Side-chain replacements in a minibinder against a DUF3806 domain-containing protein

The surface covered by the binder consisted of several helices and their connecting loops on a DUF3806 domain-containing protein from Neorhodopirellula pilleata. All structures and outcomes were computed rather than measured, so every effect on binding should be read as a prediction.

Target sequence: MFAFLLSLVGCAPSNKAGGSIEDSIRQLTSEDESYLNTKRAVFTRDSPDDVRARFKNALLGKGNMSLADDLEAIGVVFGDLIANDSPMTWVTVEFEGERMFAMTYPKTSVVLFPIAMIDKRARKGEVIDLPTLVSDTIATVERSIQNPEYQR

Starting binder, 90 residues: MISDETLERVLRVILKKKLPPLERYKFFQRLQLNKEVRKEVLAVAREVVEYFKKKLSGEDAEDPELEALFNQYSDEEKEEIKKILEEDEQ

Backbone model:
Amino acid sequence: MFAFLLSLVGCAPSNKAGGSIEDSIRQLTSEDESYLNTKRAVFTRDSPDDVRARFKNALLGKGNMSLADDLEAIGVVFGDLIANDSPMTWVTVEFEGERMFAMTYPKTSVVLFPIAMIDKRARKGEVIDLPTLVSDTIATVERSIQNPEYQR
Amino acid sequence: MISDETLERVLRVILKKKLPPLERYKFFQRLQLNKEVRKEVLAVAREVVEYFKKKLSGEDAEDPELEALFNQYSDEEKEEIKKILEEDEQ
Repeated sequence: MFAFLLSLVGCAPSNKAGGSIEDSIRQLTSEDESYLNTKRAVFTRDSPDDVRARFKNALLGKGNMSLADDLEAIGVVFGDLIANDSPMTWVTVEFEGERMFAMTYPKTSVVLFPIAMIDKRARKGEVIDLPTLVSDTIATVERSIQNPEYQR
Repeated sequence: MISDETLERVLRVILKKKLPPLERYKFFQRLQLNKEVRKEVLAVAREVVEYFKKKLSGEDAEDPELEALFNQYSDEEKEEIKKILEEDEQ
């Protein structure tokens, strides 16, 4: 039974594609954790003391407007919020020869791709309320795992 | 006086012509994720929005930089801001 996947998983008819993604689940390596930490740090780089002047100057045309500079970092924080409010944990999985960050619900076949979920919605121009998306995602997963087919 | 929610609504109108859609999305998500950044951004927004409110009500207000910013917006955009501010006063 295929895990709970969002649209980033290619629907490829290759001989390797379509294997059991949950069988490729691997715990994060130290390099994986270091990478996620660099993304988490994006939101703590700026001193709050400097934000006021930088934002005002940028608004007046005297500087750079961006306060968030990495869409992947938003996706990592989204996954962290899910992990904070649920039993789900960060893992990696393999799809078509590429290791990807994912999240799994223990003792289930559920696999989520929080980074892809944010990236896809943001590129479509969707307005995303992160707290609502977190709670809706968790509720959907917890409802889904009531089905014995997702339990392992 | 002007609620934080109303400040953010007006700021969304102001930033439409300052940031591309993806950058606007990233900007507001950062505010949701970092309360200290949100606090400082809204302090600036309050200063700007209070100036705009004075201009829209016909009051005398003098700040050359904020006046230049105000004059970048069309009558339609200014009317949208005025409606948002009026809803807050109810």

Each design was made from, and compared with, the best binder up to that point, called the template. Replacements always refer to binder residues. The starting binder could not be placed reliably on the target, so its contacts were unknown.

Design 1. Lys26Met removed a charge from helix 2, at a position with no established partner. The design performed on a par with the template in silico and was not kept. Met26 lay against target Ala68, Leu71 and Ile74, but these contacts brought no evident advantage.

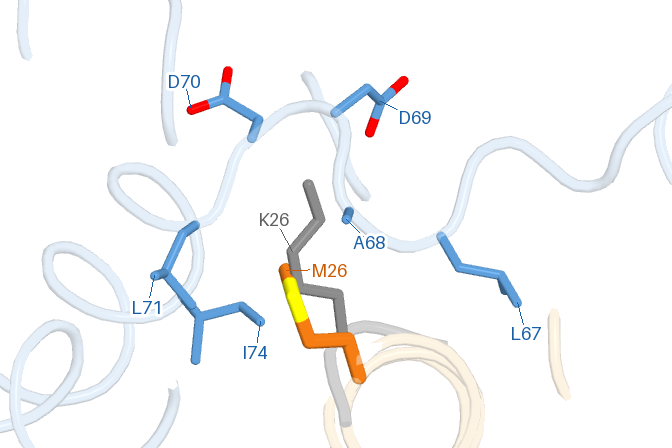
Lys26Met near target Ala68, Leu71 and Ile74, with the old side chain gray, the new one orange and target residues blue. Dashes in these pictures mark polar contacts in a single prediction; the discussion ignores those that don't recur across predictions.

Design 2. Leu69Val put a shorter, branched side chain in helix 4, where contacts were undefined. It underperformed in silico. With neither binder reliably placed, contacts could not explain the decline.

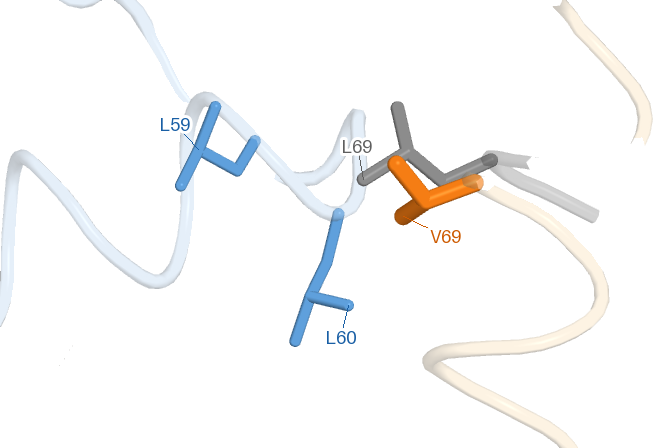
Leu69Val with target Leu59 and Leu60.

Design 3. Lys16Arg exchanged one basic residue for another in helix 1, again without known partners. In silico performance was essentially unchanged, and the binding position remained uncertain.

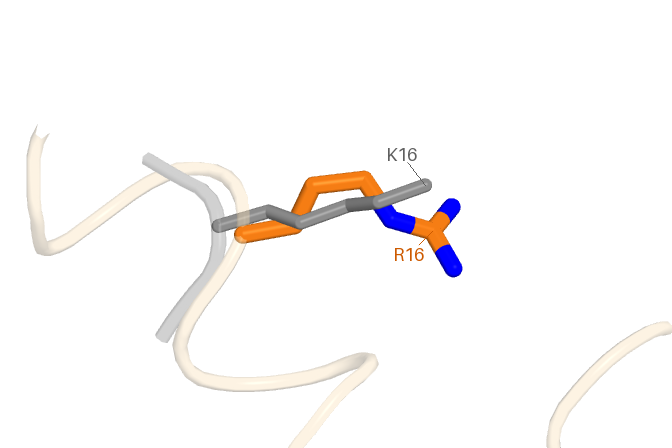
Lys16Arg, with no target residue near enough to draw.

Design 4. Phe27Arg + Glu65Lys introduced positive charges in helices 2 and 4, at positions with no assigned contacts. The pair underperformed the template in silico. No dependable complex emerged, and the two effects could not be separated.

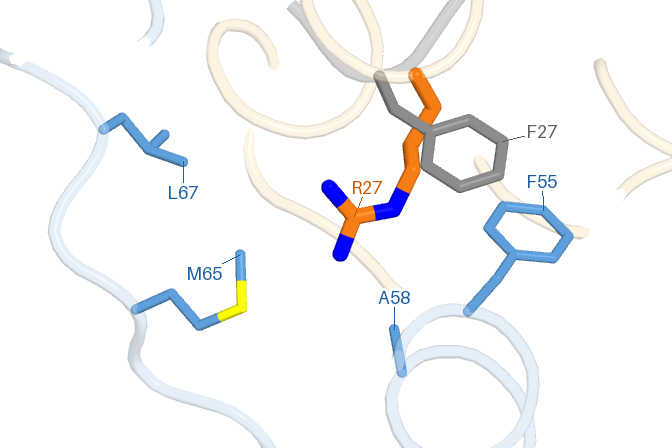
Phe27Arg with target Phe55, Ala58, Met65 and Leu67.

Design 5. Glu40Tyr + Leu66Ile traded an acid for an aromatic ring in helix 3 and moved a side-chain branch in helix 4. Neither original residue had known partners. This design underperformed in silico, and without a settled pose neither replacement could be singled out.

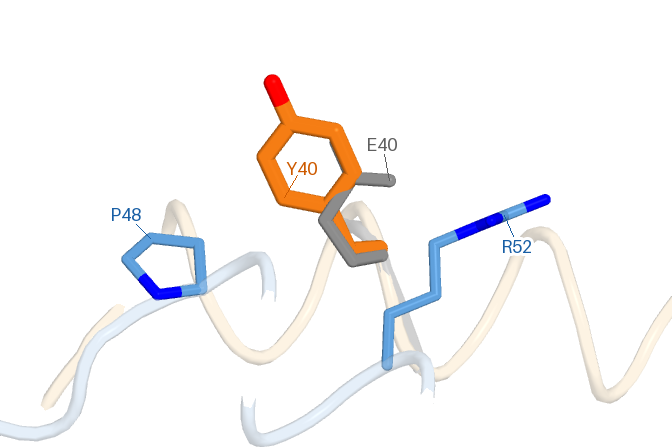
Glu40Tyr near target Pro48 and Arg52, with the old binder superimposed on the new pose.

Design 6. Glu23Gln neutralized a helix 2 residue whose contacts were unknown. The design roughly matched the template in silico. Its placement stayed unresolved, and the starting sequence remained the template.

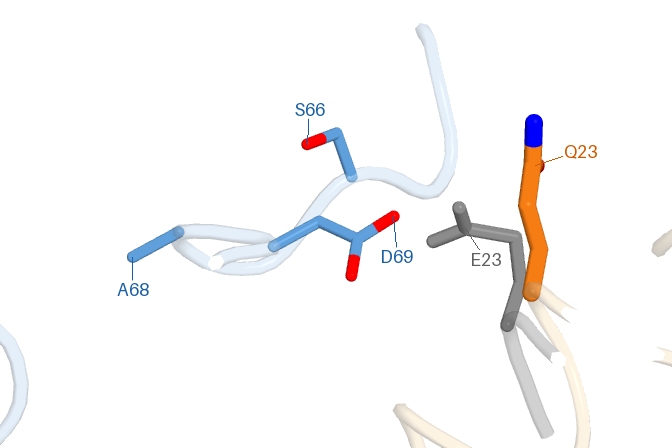
Glu23Gln with target Ser66, Ala68 and Asp69.

Design 7. Gln29Met replaced a polar amide in helix 2, also of unknown contacts, with a nonpolar side chain of similar length. It outperformed the template in silico and was carried forward. The binder now had a defined pose, with Met29 against target Ile74, Ile128 and Leu130. Flexible methionine probably suited this hydrophobic cluster because it could be buried without stranding a hydrogen-bonding group.

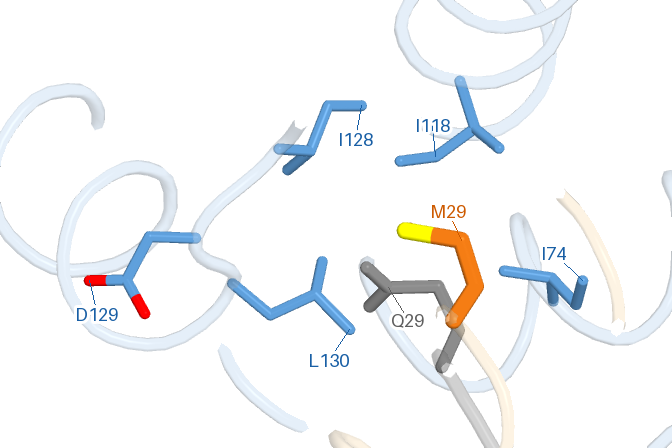
Gln29Met with target Ile74, Ile118, Ile128, Asp129 and Leu130.

Design 8. Glu40Asp shortened a helix 3 acid that touched target Pro48 and formed a salt bridge with Arg52, but also lay near the like-charged Asp49. The result in silico was about level with the template, which was retained. Asp40 kept both contacts, added target Val51 and no longer approached Asp49, while binder Lys18 lost target Met65. These small changes may have offset one another.

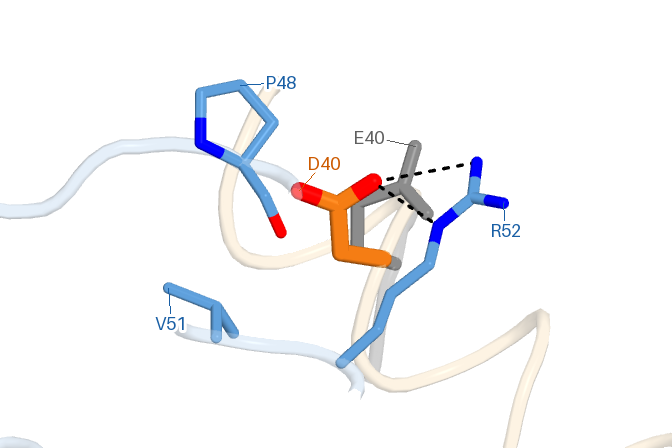
Glu40Asp with target Pro48, Val51 and Arg52.

Design 9. Lys26Gln removed the charge from a helix 2 side chain resting on target Ala68, Asp69, Leu71 and Ile74. It neither outperformed nor underperformed in silico, and was set aside. Gln26 touched only Asp69 and Leu71, suggesting that the other two contacts contributed little on this template.

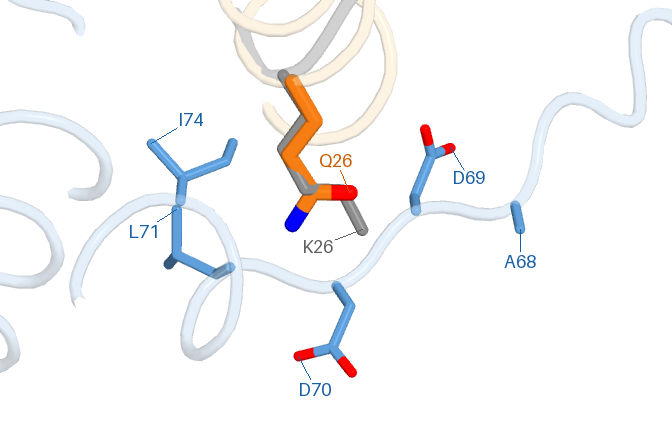
Lys26Gln with target Ala68, Asp69, Asp70, Leu71 and Ile74.

Design 10. Glu40Lys reversed the charge of the residue that touched target Pro48, paired with Arg52 and sat near Asp49. The design outperformed in silico and became the template. Lys40 still packed against Pro48 and Arg52, but its salt bridge was with Asp49, leaving Arg52 as the like-charged neighbor. Binder Val37 gained target Pro48 and binder Leu69 gained target Leu59, while binder Lys18 lost target Met65. Pairing with Asp49 may have seated the binder better, since merely avoiding that acid had not helped in design 8.

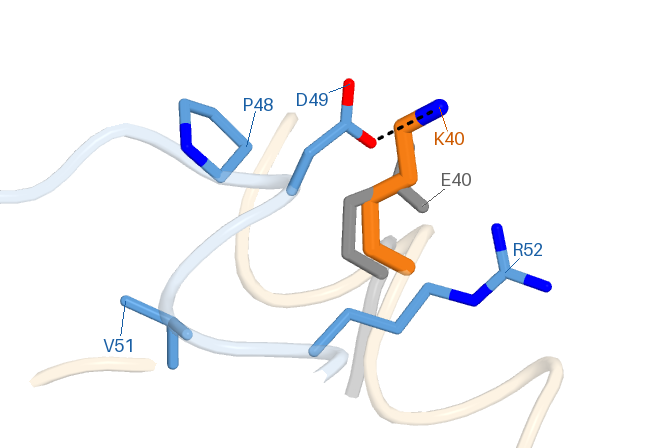
Glu40Lys with target Pro48, Asp49, Val51 and Arg52.

Design 11. Lys26Gln was repeated on the new template, where Lys26 hydrogen-bonded to the backbone of target Asp69 and touched Asp69, Leu71 and Ile74. Here it underperformed in silico. Gln26 bonded to the Asp70 backbone instead and lost Ile74. Binder Tyr25 gained target Glu126, and binder Arg30 bonded to the backbone of target Ala68. Because losing Ile74 had been harmless in design 9, the contacts offered no clear explanation.

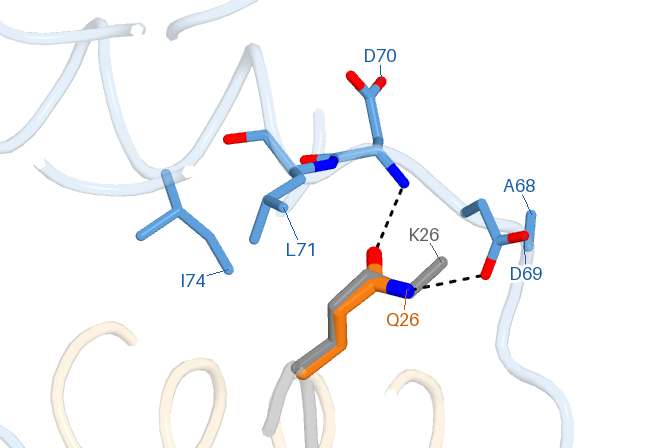
Lys26Gln with the target segment from Ala68 to Leu71, and Ile74.

Design 12. Tyr25Phe + Lys26Gln altered adjacent residues of helix 2. Tyr25 had touched target Leu71, Arg121, Ala122 and Ile128, and Lys26 had the contacts just described. The pair outperformed in silico by a wide margin, and both replacements entered the template. Phe25 exchanged Arg121 for Ile118, making its partners entirely nonpolar. Gln26 retained all three packing contacts and bonded to the backbone of target Asp70 and Leu71. Elsewhere, binder Leu22 reached target Arg123 and binder Arg30 bonded to the target Ala68 backbone, although binder Glu23 neared the like-charged Asp69 and binder Phe27 lost target Leu67. Since Gln26 alone had underperformed, the gain appeared to require Phe25, by itself or together with Gln26. Removing the hydroxyl probably let the ring settle into the hydrophobic pocket.

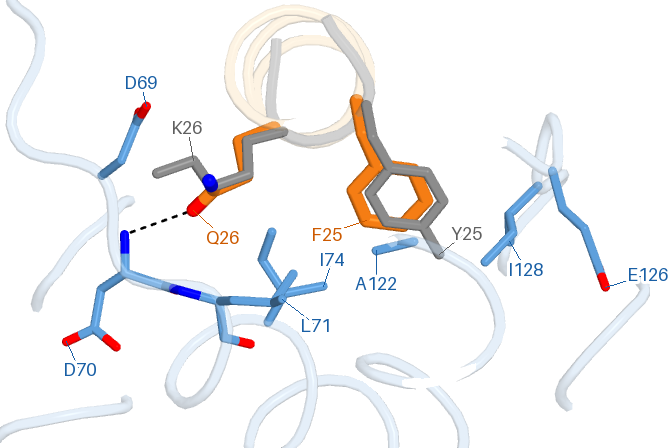
Tyr25Phe + Lys26Gln with target Asp69, Asp70, Leu71, Ile74, Ala122 and Ile128.

Design 13. Ala45Arg placed a long, charged side chain in helix 3, where alanine had only grazed target Phe55. It underperformed severely in silico. The binder could no longer be placed with confidence, perhaps because arginine was too bulky and polar for the space beside that ring.

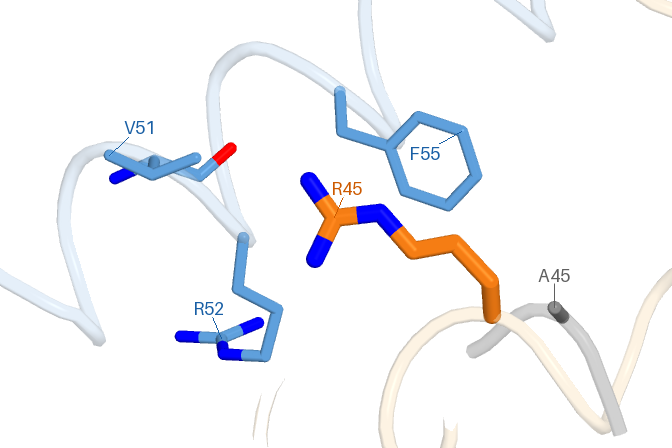
Ala45Arg near target Val51, Arg52 and Phe55, with the variant superimposed on the earlier design's pose.

Design 14. Phe25Ile + Phe27Tyr changed two rings in helix 2. Phe25 had contacted target Leu71, Ile118, Ala122 and Ile128, and Phe27 target Phe55 and Met65. In silico, the design greatly underperformed the template. Ile25 kept only Ala122, while Tyr27 touched Val51, Phe55 and Leu67. Binder Glu23 moved from target Asp69 to a hydrogen bond with Ser66, and binder Arg30 lost its Asp69 salt bridge and Ala68 backbone bond. An underfilled pocket at position 25 was a plausible cause, though neither replacement was tested alone.

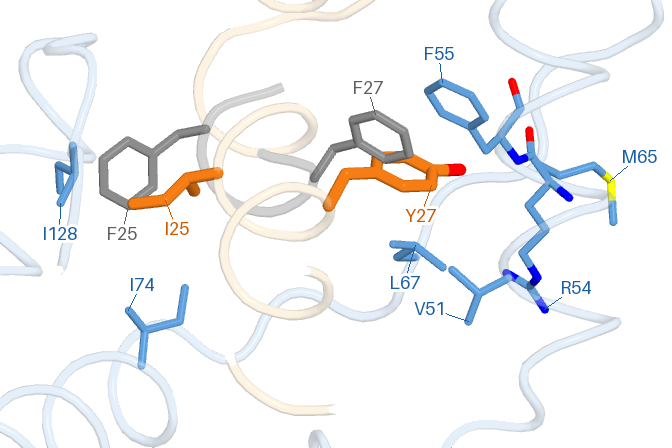
Phe25Ile + Phe27Tyr with target Val51, Phe55, Met65, Leu67, Ile74 and Ile128.

Design 15. Phe27Ile substituted a branched aliphatic group for the ring lying on target Phe55 and Met65. It underperformed in silico. Ile27 touched Met65 and Leu67 but missed Phe55. Binder Lys18 gained packing on target Leu59, whereas binder Leu22 lost target Arg123, and binder Glu23 and Gln26 drew away from target Asp69. Hydrophobicity alone seemed insufficient, and the ring's reach to Phe55 probably helped position helix 2.

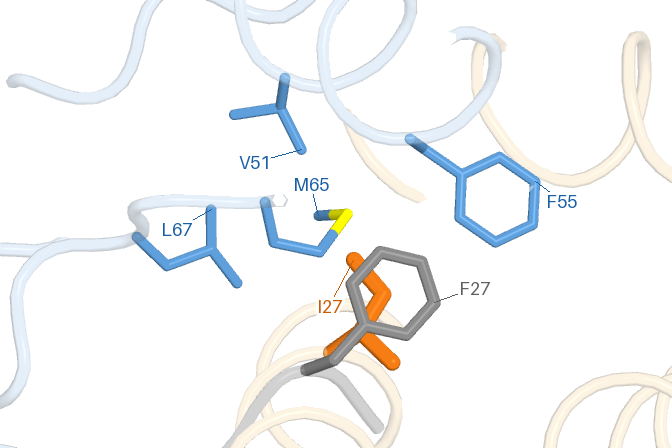
Phe27Ile with target Val51, Phe55, Met65 and Leu67.

Design 16. Phe25Met + Phe27Lys replaced the ring in the target's Leu71, Ile118, Ala122 and Ile128 pocket along with the ring on target Phe55 and Met65. The combination underperformed heavily in silico. No reliable pose remained. Losing two aromatic anchors and setting a charge against nonpolar residues could both have contributed, in unknown proportions.

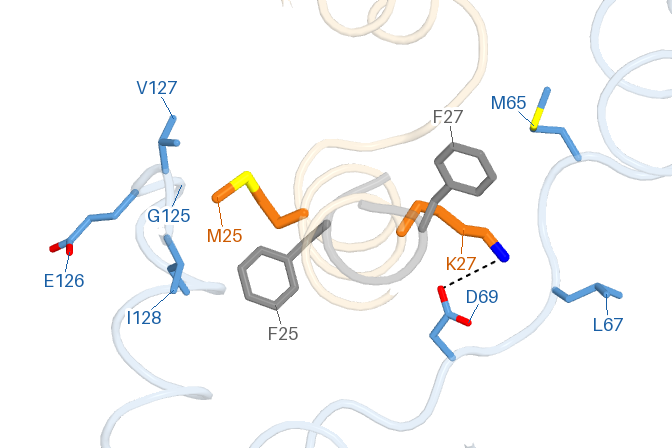
Phe25Met + Phe27Lys with target Met65, Leu67, Asp69, Glu126, Val127 and Ile128.

Design 17. Leu69Arg introduced a charge in helix 4, where leucine had rested on target Leu59. This design underperformed by a large margin in silico. Arg69 touched target Leu59 and Leu60, and binder Leu15 and Ala45 gained packing on target Met65 and Phe55, respectively. However, binder Lys18 lost its bond to the target Leu59 backbone, and binder Leu22 and Leu33 lost target Arg123 and Val77. A charged group probably suited the two leucines poorly and shifted the wider interface.

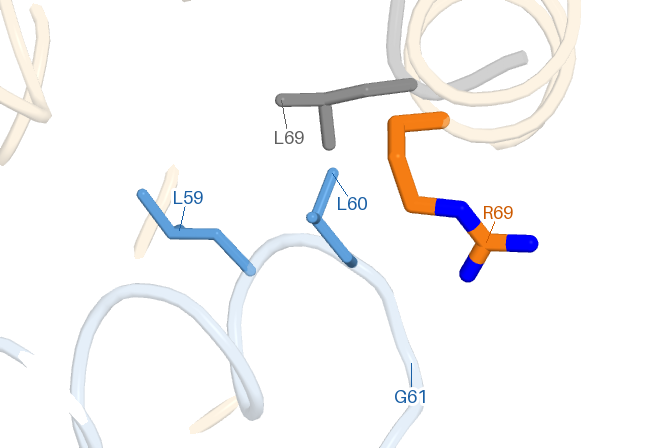
Leu69Arg with target Leu59, Leu60 and Gly61.

Design 12 was the best overall, carrying Tyr25Phe + Lys26Gln + Gln29Met + Glu40Lys. It far outperformed the starting binder in silico and had a confidently predicted interface.

Final binder: MISDETLERVLRVILKKKLPPLERFQFFMRLQLNKEVRKKVLAVAREVVEYFKKKLSGEDAEDPELEALFNQYSDEEKEEIKKILEEDEQ

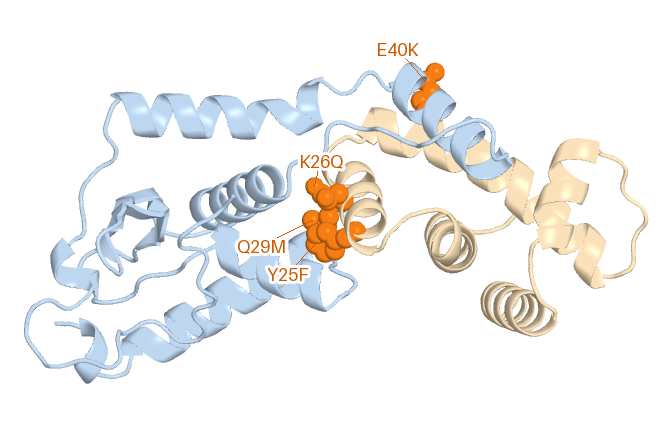
The final complex, with the target pale blue, the binder pale orange and the side chains that differ from the start as orange spheres.

The predictions favored a nonpolar core on binder helix 2: phenylalanine at 25 for target Leu71, Ile118, Ala122 and Ile128, methionine at 29 for target Ile74 and Leu130, and phenylalanine at 27 for target Phe55 and Met65. Binder Leu11, Leu15, Val41 and Val44 also covered target Phe55 in the model, although they were never varied. Among polar contacts, lysine at 40, paired with target Asp49, was preferred to an acid. Glutamine at 26, bonded to the target backbone at Asp70 and Leu71, was favored only alongside Phe25. Binder Arg30, also unvaried, formed salt bridges with target Asp46 and Asp69.

The predictions also favored keeping a small residue at binder position 45, beside target Phe55, and leucine at binder position 69, against target Leu59. They argued against arginine at either position, valine at 69 and isoleucine at 27, and, less conclusively because the replacements came in pairs, against a charge at 27 or loss of the ring at 25.